# Designing an antibody Fv against an ATP synthase subunit

The target is the ATP synthase F1 complex delta/epsilon subunit N-terminal domain-containing protein from unclassified Candidatus Dependentiae.

Target sequence: MNQLLTVTIVTPSGEKTFEAEWLEIETPSGNRVIKVGHAPMIAQLLPQSALKYLKPGGAIESSLITQGVVRVERALALVVADQP

Starting Fv, numbered sequentially along each chain: VH: EVQLVESGGGLVQPGGSLRLSCAASGFTVSSYHMTWVRQAPGKGLEWIGYINRGSGSTYYASWAKSRSTISRDTSKNTVYLQMGSLRAEDMAVYYCARGSSESPSSADAWGQGTTVTVSS VL: AIRMTQSPSSFSASTGDRVTITCQASESIDHFLSWYQQKPGKAPKLLIYYANELESGVPSRFSGSGSGTDFTLTISSLQPEDFATYYCAQVYPDEGDEPVFGGGTKVEIK

Predicted starting complex, target first:
């Protein structure tokens, strides 16, 4: 399966959409890695945590958030979050 | 300076229990995943369990789940491991470790360990 | 749980040697692998996280590579302080949430 996860991050400063091999999140129930095929979920993100992700051919990137929520459905991950 | 100091080790009888403490300084324990790892004499490292930052949810290796409890006291900045039904194979150095900010599942700070000896 | 197979279990080397240690996961763990160094009587020390990211303060002669199931720790020119046991650890946060260490590789003075 060569399909990539489509990640959209919505913050007060704007919206970014990109493809990623994986997205790592921190939640109250533990850290999770989201990839294409991940079961549908909605989770609150831990406050003051980082979204970590790997774009194809790129290095691991990190986006700091203060609070937020993630919704995963099929090949999509939608993150709605505040920034510091 | 980040420091972790384990205590509470010593001689325990088979079937007994232990309660280990991990006193942290230089950081707040509830801001990091905190992990217990052990190492039997001459053996490799074995994960026991961890306590999640913020929420305080706990997770254990399958072998440890039925007889282990990890907890923390944020007012004392201390993490605890309680383990019952001790056996000879539980003889080990027990380490407390802190999850990395850059890679939370990797441990970037470790205590020097406390030794638990199980004898008949 | 994911099994980690580390090889070799031990070997002898001389100062200045290029040293390669391998670690194999029983199923893909993407980049979620860390390398630790442990000297006798001491706690482990984190060297590498995310398979190839160097921990702050670790000398640049250490490098990590690989993804998926096959991983390598390389020491480009072995120094006297590098004689130790090295452990890989899978740290995949999903499914089971159970970190697993490899069996260790002891690097001894020849």
């Amino acid at each position: 399966m060569n399909q990539l996860l489509t990640v959209t991050i919505v913050t007060p400063s704007g919206e970014k959409t990109f493809e990623a091999e994986w997205l790592e999140i921190e939640t109250p129930s533990g850290n999770r890695v989201i990839k294409v095929g991940h079961a549908p979920m909605i989770a609150q993100l831990l406050p003051q945590s980082a979204l970590k992700y790997l774009k194809p051919g790129g290095a691991i990137e990190s986006s700091l958030i203060t609070q937020g929520v993630v919704r995963v459905e099929r090949a999509l991950a939608l993150v709605v979050a505040d920034q510091p | 300076e980040v420091q972790l100091v384990e205590s509470g080790g010593g001689l325990v009888q088979p079937g007994g229990s232990l309660r280990l403490s991990c006193a942290a300084s230089g950081f707040t324990v509830s801001s990091y995943h905190m992990t217990w790892v052990r190492q039997a004499p001459g053996k490799g490292l074995e994960w026991i369990g961890y306590i999640n930052r913020g929420s305080g949810s706990t997770y254990y290796a399958s072998w440890a789940k039925s007889r282990s409890t990890i907890s923390r006291d944020t007012s004392k900045n201390t993490v605890y491991l309680q383990m019952g039904s001790l056996r000879a194979e539980d003889m080990a150095v027990y380490y407390c470790a802190r999850g990395s900010s850059e890679s939370p599942s990797s441990a970037d700070a470790w205590g020097q360990g406390t030794t638990v000896t199980v004898s008949s | 749980a994911i099994r980690m197979t580390q090889s070799p279990s031990s070997f002898s080397a001389s100062t200045g040697d290029r040293v390669t240690i391998t670690c194999q996961a029983s199923e893909s763990i993407d980049h979620f692998l860390s390398w630790y160094q442990q000297k006798p009587g001491k706690a482990p020390k984190l060297l590498i996280y995310y398979a190839n990211e160097l921990e702050s303060g670790v000398p640049s002669r250490f490098s990590g590579s690989g993804s998926g199931t096959d991983f390598t720790l390389t020491i480009s020119s072995l120094q006297p302080e590098d004689f130790a046991t090295y452990y890989c650890a899978q740290v995949y946060p999903d499914e089971g949430d159970e970190p697993v260490f490899g069996g260790g590789t002891k690097v001894e003075i020849k």

All structures and effects on binding here came from a prediction model, and none was measured.

## Design 1: light P93E

Light P93E ranked lower than the starting sequence. The proline in CDR-L3 had packed against target E24, N31 and V33, and with glutamate the model could not place the Fv reliably. Losing the rigid ring may have loosened the loop in this background.

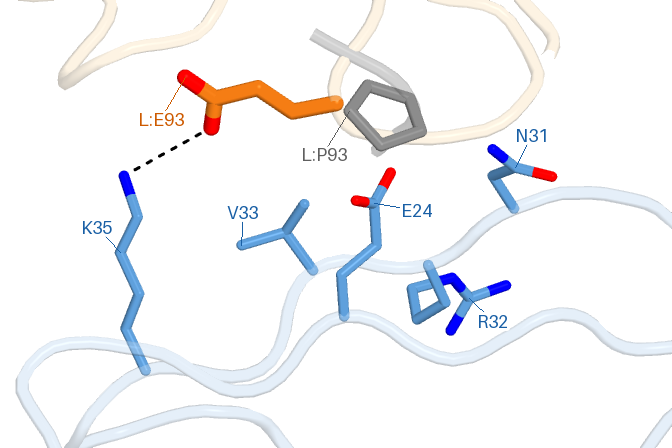
Light P93E near target E24, N31 and V33, with the old side chain in gray, the new one in orange and target residues in blue. In every panel, a dashed line is a polar contact in that particular model; the description keeps to bonds found in a majority of the models.

## Design 2: light F32Y

With light F32Y, the modelled interface deteriorated sharply. The phenylalanine in CDR-L1 had rested on target W22, E24 and V33, whereas the variant had no dependable binding mode. Tyrosine adds only a hydroxyl, so this partly hydrophobic patch may have little room for a polar tip.

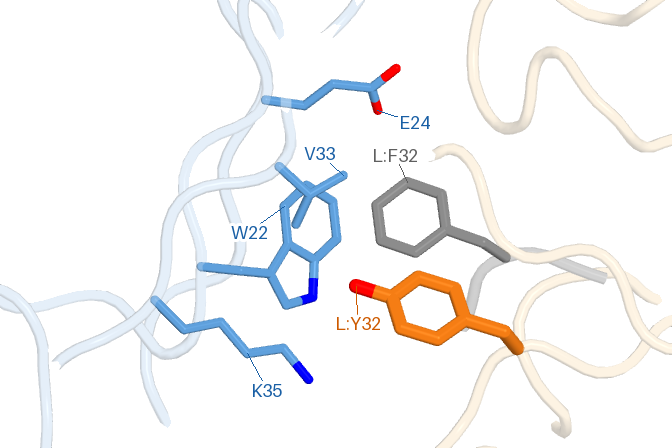
Light F32Y beside target W22, E24, V33 and K35.

## Design 3: light H31D

Light H31D was predicted to be strongly deleterious. The histidine had only grazed target W22 and L54, yet aspartate left the docking uncertain. Such faint contacts do not explain the size of the drop.

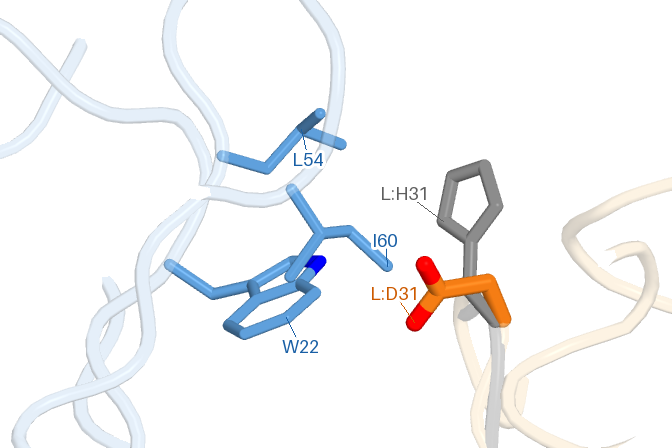
Light H31D, overlaid on the parent's pose, with target W22, L54 and I60.

## Design 4: heavy Y50F/P104N and light F32Q

Together, heavy Y50F/P104N and light F32Q scored far below the parent sequence. Heavy Y50 had brushed target G30, heavy P104 had brushed E26 and N31, and light F32 had covered the W22/E24/V33 patch. No convincing complex emerged. The polar glutamine is a plausible suspect, but it was not tested alone.

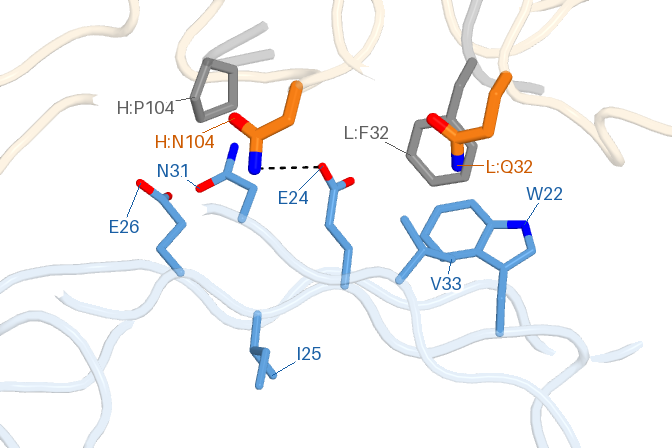
Heavy P104N and light F32Q near target W22, E24, E26, N31 and V33.

## Design 5: light Y50F

The modelled interaction got much weaker with light Y50F. This CDR-L2 tyrosine had hydrogen-bonded to target E24 and packed against I60. Phenylalanine keeps the ring and drops only the hydroxyl, so the loss of a reliable pose suggests that the hydrogen bond mattered.

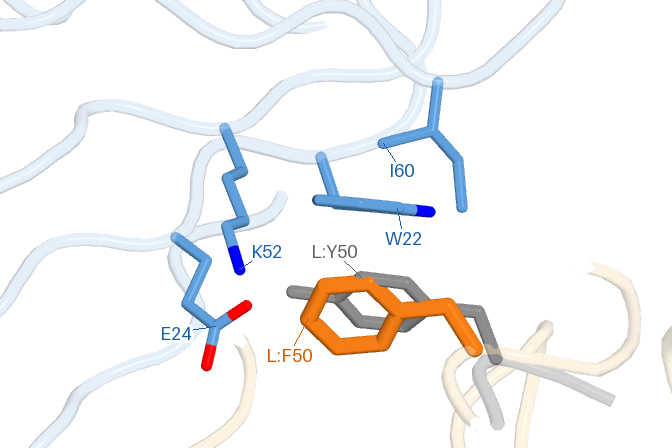
Light Y50F with target W22, E24, K52 and I60.

## Design 6: light F32H

Light F32H ranked far below the parent sequence. The packing on target W22, E24 and V33 gave way to an unsettled prediction. Histidine is aromatic but polar, which again suggests that this patch prefers a nonpolar side chain.

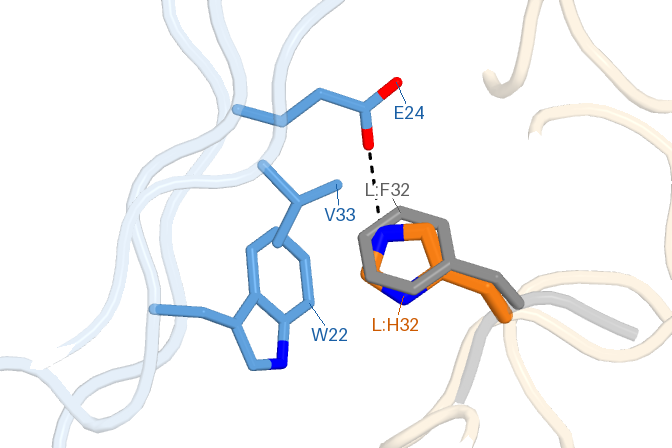
Light F32H against target W22, E24 and V33.

## Design 7: heavy E102W and light Y50P/Y92H

Combining heavy E102W with light Y50P/Y92H made the modelled interface much worse. In the parent sequence, the heavy E102 backbone had bonded to target K52, light Y50 had engaged E24 and I60, and light Y92 had leaned on V33. The variant could not be docked with confidence. Removing the light Y50 hydroxyl might have sufficed, though the effects cannot be separated.

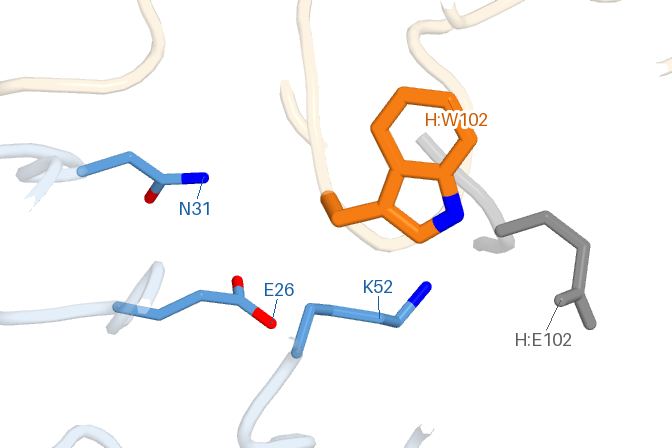
Heavy E102W, overlaid on the parent's pose, with target E26, N31 and K52.

## Design 8: heavy S57Y

Heavy S57Y scored above the starting sequence and became the new parent sequence. The CDR-H2 serine had hydrogen-bonded to the backbone of target P28, while the tyrosine packed against S29. Elsewhere, heavy E102 gained a salt bridge to target K52, and light P93 a backbone-to-backbone hydrogen bond with V33. The broad ring may have seated the Fv better against the target's loop.

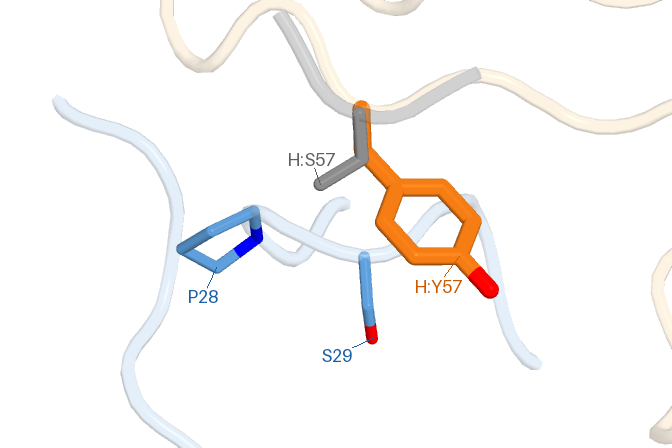
Heavy S57Y next to target P28 and S29.

## Design 9: heavy Y57N/P104Q and light Y50R

Heavy Y57N/P104Q with light Y50R was predicted to be highly deleterious, and no trustworthy pose remained. The changes removed the heavy Y57 ring from target S29, replaced a proline lying near E26 and N31, and took light Y50 away from E24 and I60. Arginine could in principle pair with target E24, but it did not rescue this combination.

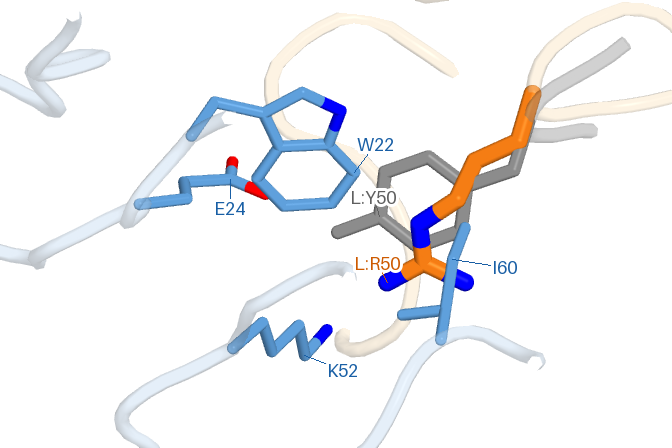
Light Y50R among target W22, E24, K52 and I60.

## Design 10: heavy N52F/E102Y and light P93A

With heavy N52F/E102Y and light P93A, the design ranked much lower, and the Fv shifted on the target. Heavy N52 had hydrogen-bonded to the backbone of target T27 and P28, which a phenylalanine side chain cannot do. The ring lay on S29 and G30 instead.

Heavy Y102 kept the backbone bond to target K52 but exchanged the salt bridge for packing. Light A93 held on to target N31 and lost E24, R32 and V33. Any of these losses could have contributed.

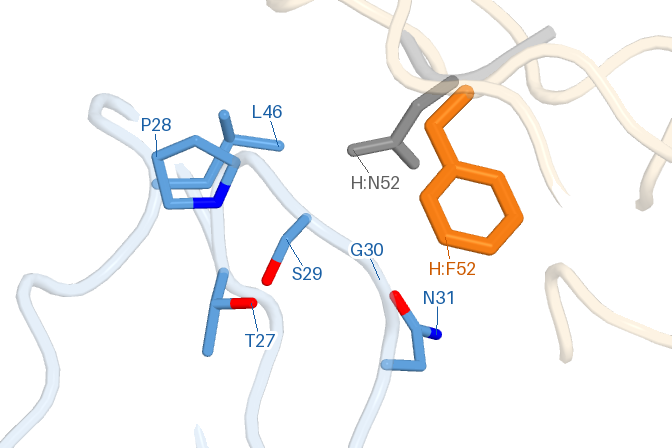
Heavy N52F at the target segment from T27 to N31, with target L46.

## Design 11: heavy H33K

The modelled interface improved with heavy H33K, which joined heavy S57Y in the parent sequence. The CDR-H1 histidine had originally hydrogen-bonded to target N31, but by now only skimmed E26 and N31. Lysine made no lasting contact, so direct interactions do not explain the gain. Longer-range attraction to the acidic target E26 is one possibility.

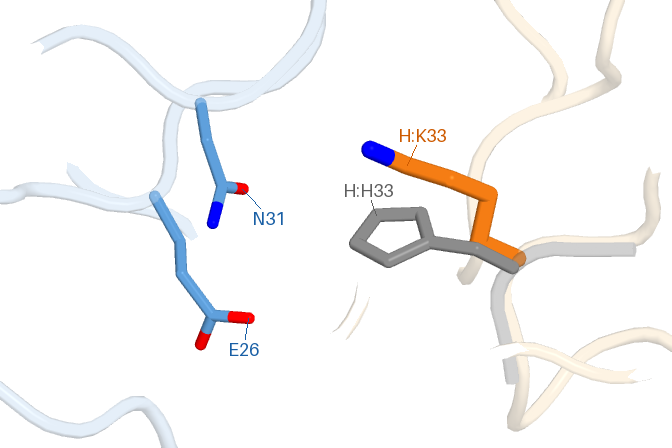
Heavy H33K near target E26 and N31.

## Design 12: light Y50T

Light Y50T scored well below the parent sequence, a large drop. Threonine lost the hydrogen bond to target E24 and hardly reached I60, and the salt bridge from heavy E102 to target K52 also disappeared. Taken with light Y50F, this suggests that the site needs both tyrosine's hydroxyl and its reach.

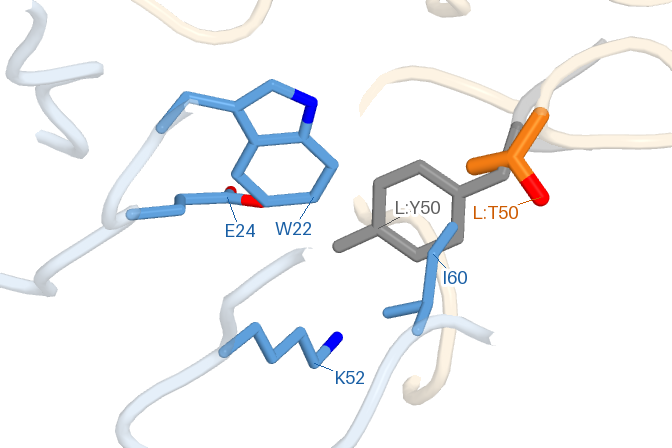
Light Y50T with target W22, E24, K52 and I60.

## Design 13: light P93E

On the parent sequence carrying heavy H33K/S57Y, light P93E was predicted to be neutral and was not kept. Proline had packed on target E24, N31, R32 and V33. Glutamate concentrated on N31, packing against it and hydrogen-bonding to its backbone. Since the same change had ranked lower in the starting sequence, the heavy-chain changes may have made the pose more tolerant.

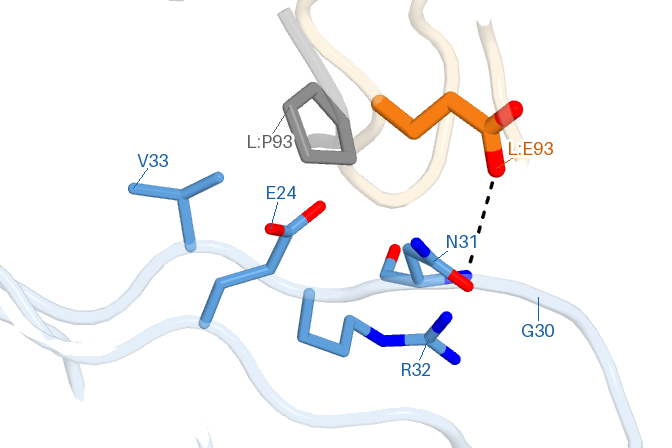
Light P93E beside target E24, G30, N31, R32 and V33.

## Design 14: light F32M

Light F32M ranked about level with the parent sequence, which stayed in place. Methionine retained the packing on target W22 and V33 but not E24. Meanwhile, light H31 gained a hydrogen bond to target W22, and light D94 packed on R32. Methionine's tolerance fits a need for hydrophobic bulk rather than a ring, although the polar replacements were tried on an earlier parent sequence.

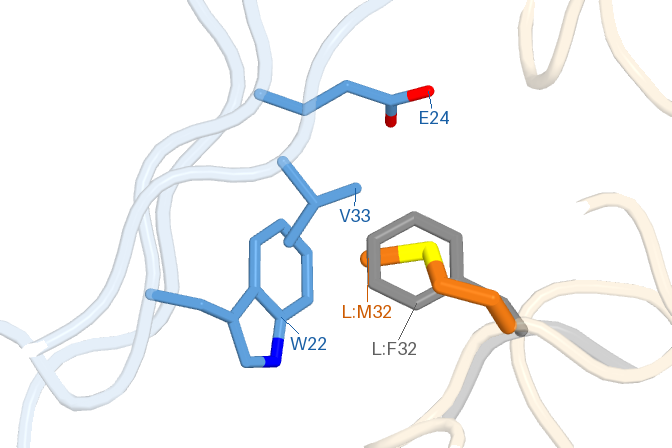
Light F32M against target W22, E24 and V33.

## Design 15: heavy E102G

Heavy E102G left the modelled interaction essentially unchanged and was not carried forward. Glycine gave up the salt bridge to target K52 but preserved the backbone hydrogen bond. The charge pair therefore seems to have added little, perhaps because water competes well for such groups.

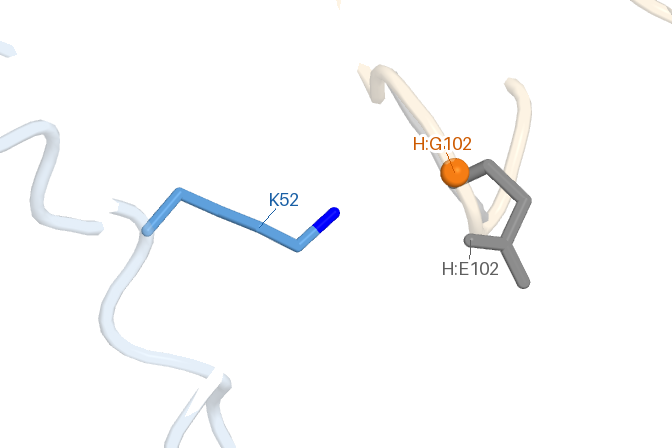
Heavy E102G next to target K52.

## Design 16: heavy P104T and light F32M/P93E

Heavy P104T with light F32M/P93E ranked higher than the parent sequence and was kept. Where the CDR-H3 proline had made only glancing contact, threonine packed on target E26 and hydrogen-bonded to N31. Light M32 covered target W22, E24 and V33 as phenylalanine had, while light E93 kept only the packing on N31. Light H31 also gained packing and a hydrogen bond with target W22, and light Y50 added packing on E24.

Each light-chain change had been neutral alone, making the threonine an appealing explanation. It was never tested by itself, however, and the changes may have worked together.

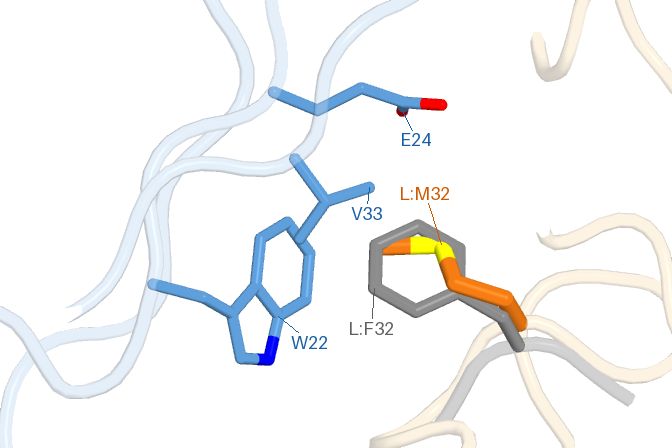
Light F32M, one of this design's changes, with target W22, E24 and V33.

## The resulting Fv

Design 16 was the best overall, carrying heavy H33K/S57Y/P104T and light F32M/P93E. It ranked far above the starting sequence, with a confidently predicted interface.

Final sequence: VH: EVQLVESGGGLVQPGGSLRLSCAASGFTVSSYKMTWVRQAPGKGLEWIGYINRGSGYTYYASWAKSRSTISRDTSKNTVYLQMGSLRAEDMAVYYCARGSSESTSSADAWGQGTTVTVSS VL: AIRMTQSPSSFSASTGDRVTITCQASESIDHMLSWYQQKPGKAPKLLIYYANELESGVPSRFSGSGSGTDFTLTISSLQPEDFATYYCAQVYEDEGDEPVFGGGTKVEIK

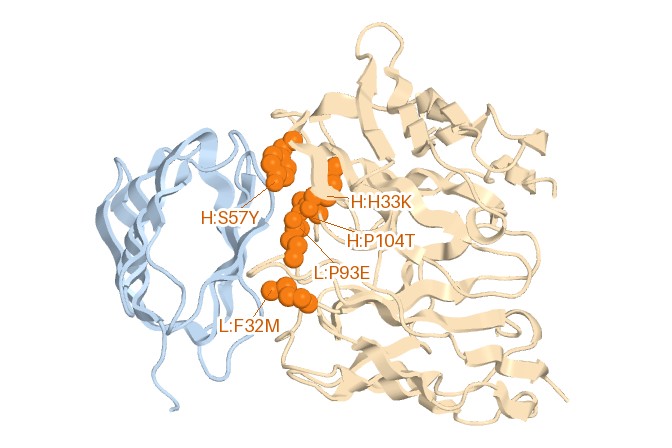
The final complex, with the target in pale blue, the Fv in pale orange and side chains that differ from the start as orange spheres.

## What this target wants from a binder

On the light chain, the predictions favor tyrosine at position 50, reaching target E24 and I60, and nonpolar phenylalanine or methionine at 32, over W22 and V33. Around these, light H31 bonded to target W22, light D30 paired with K35, light Y92 packed on V33, and light D94 engaged R32, V33 and H38. Light position 93 accepted proline or glutamate once heavy H33K/S57Y was present.

On the heavy chain, they favor tyrosine at 57 against target S29, lysine at 33 and, in combination, threonine at 104 by target E26 and N31. Heavy N52 and S55 offered small polar groups to the target's T27/P28 backbone, and heavy R53 formed a salt bridge with E26, though none was probed alone. Heavy 102 held target K52 through its backbone and did not appear to need a charge.

The predictions argue against replacing light Y50, putting polar side chains at light 32, or placing aspartate at light 31. Even adding or removing a single hydroxyl on a light-chain ring was enough to unsettle the modelled complex.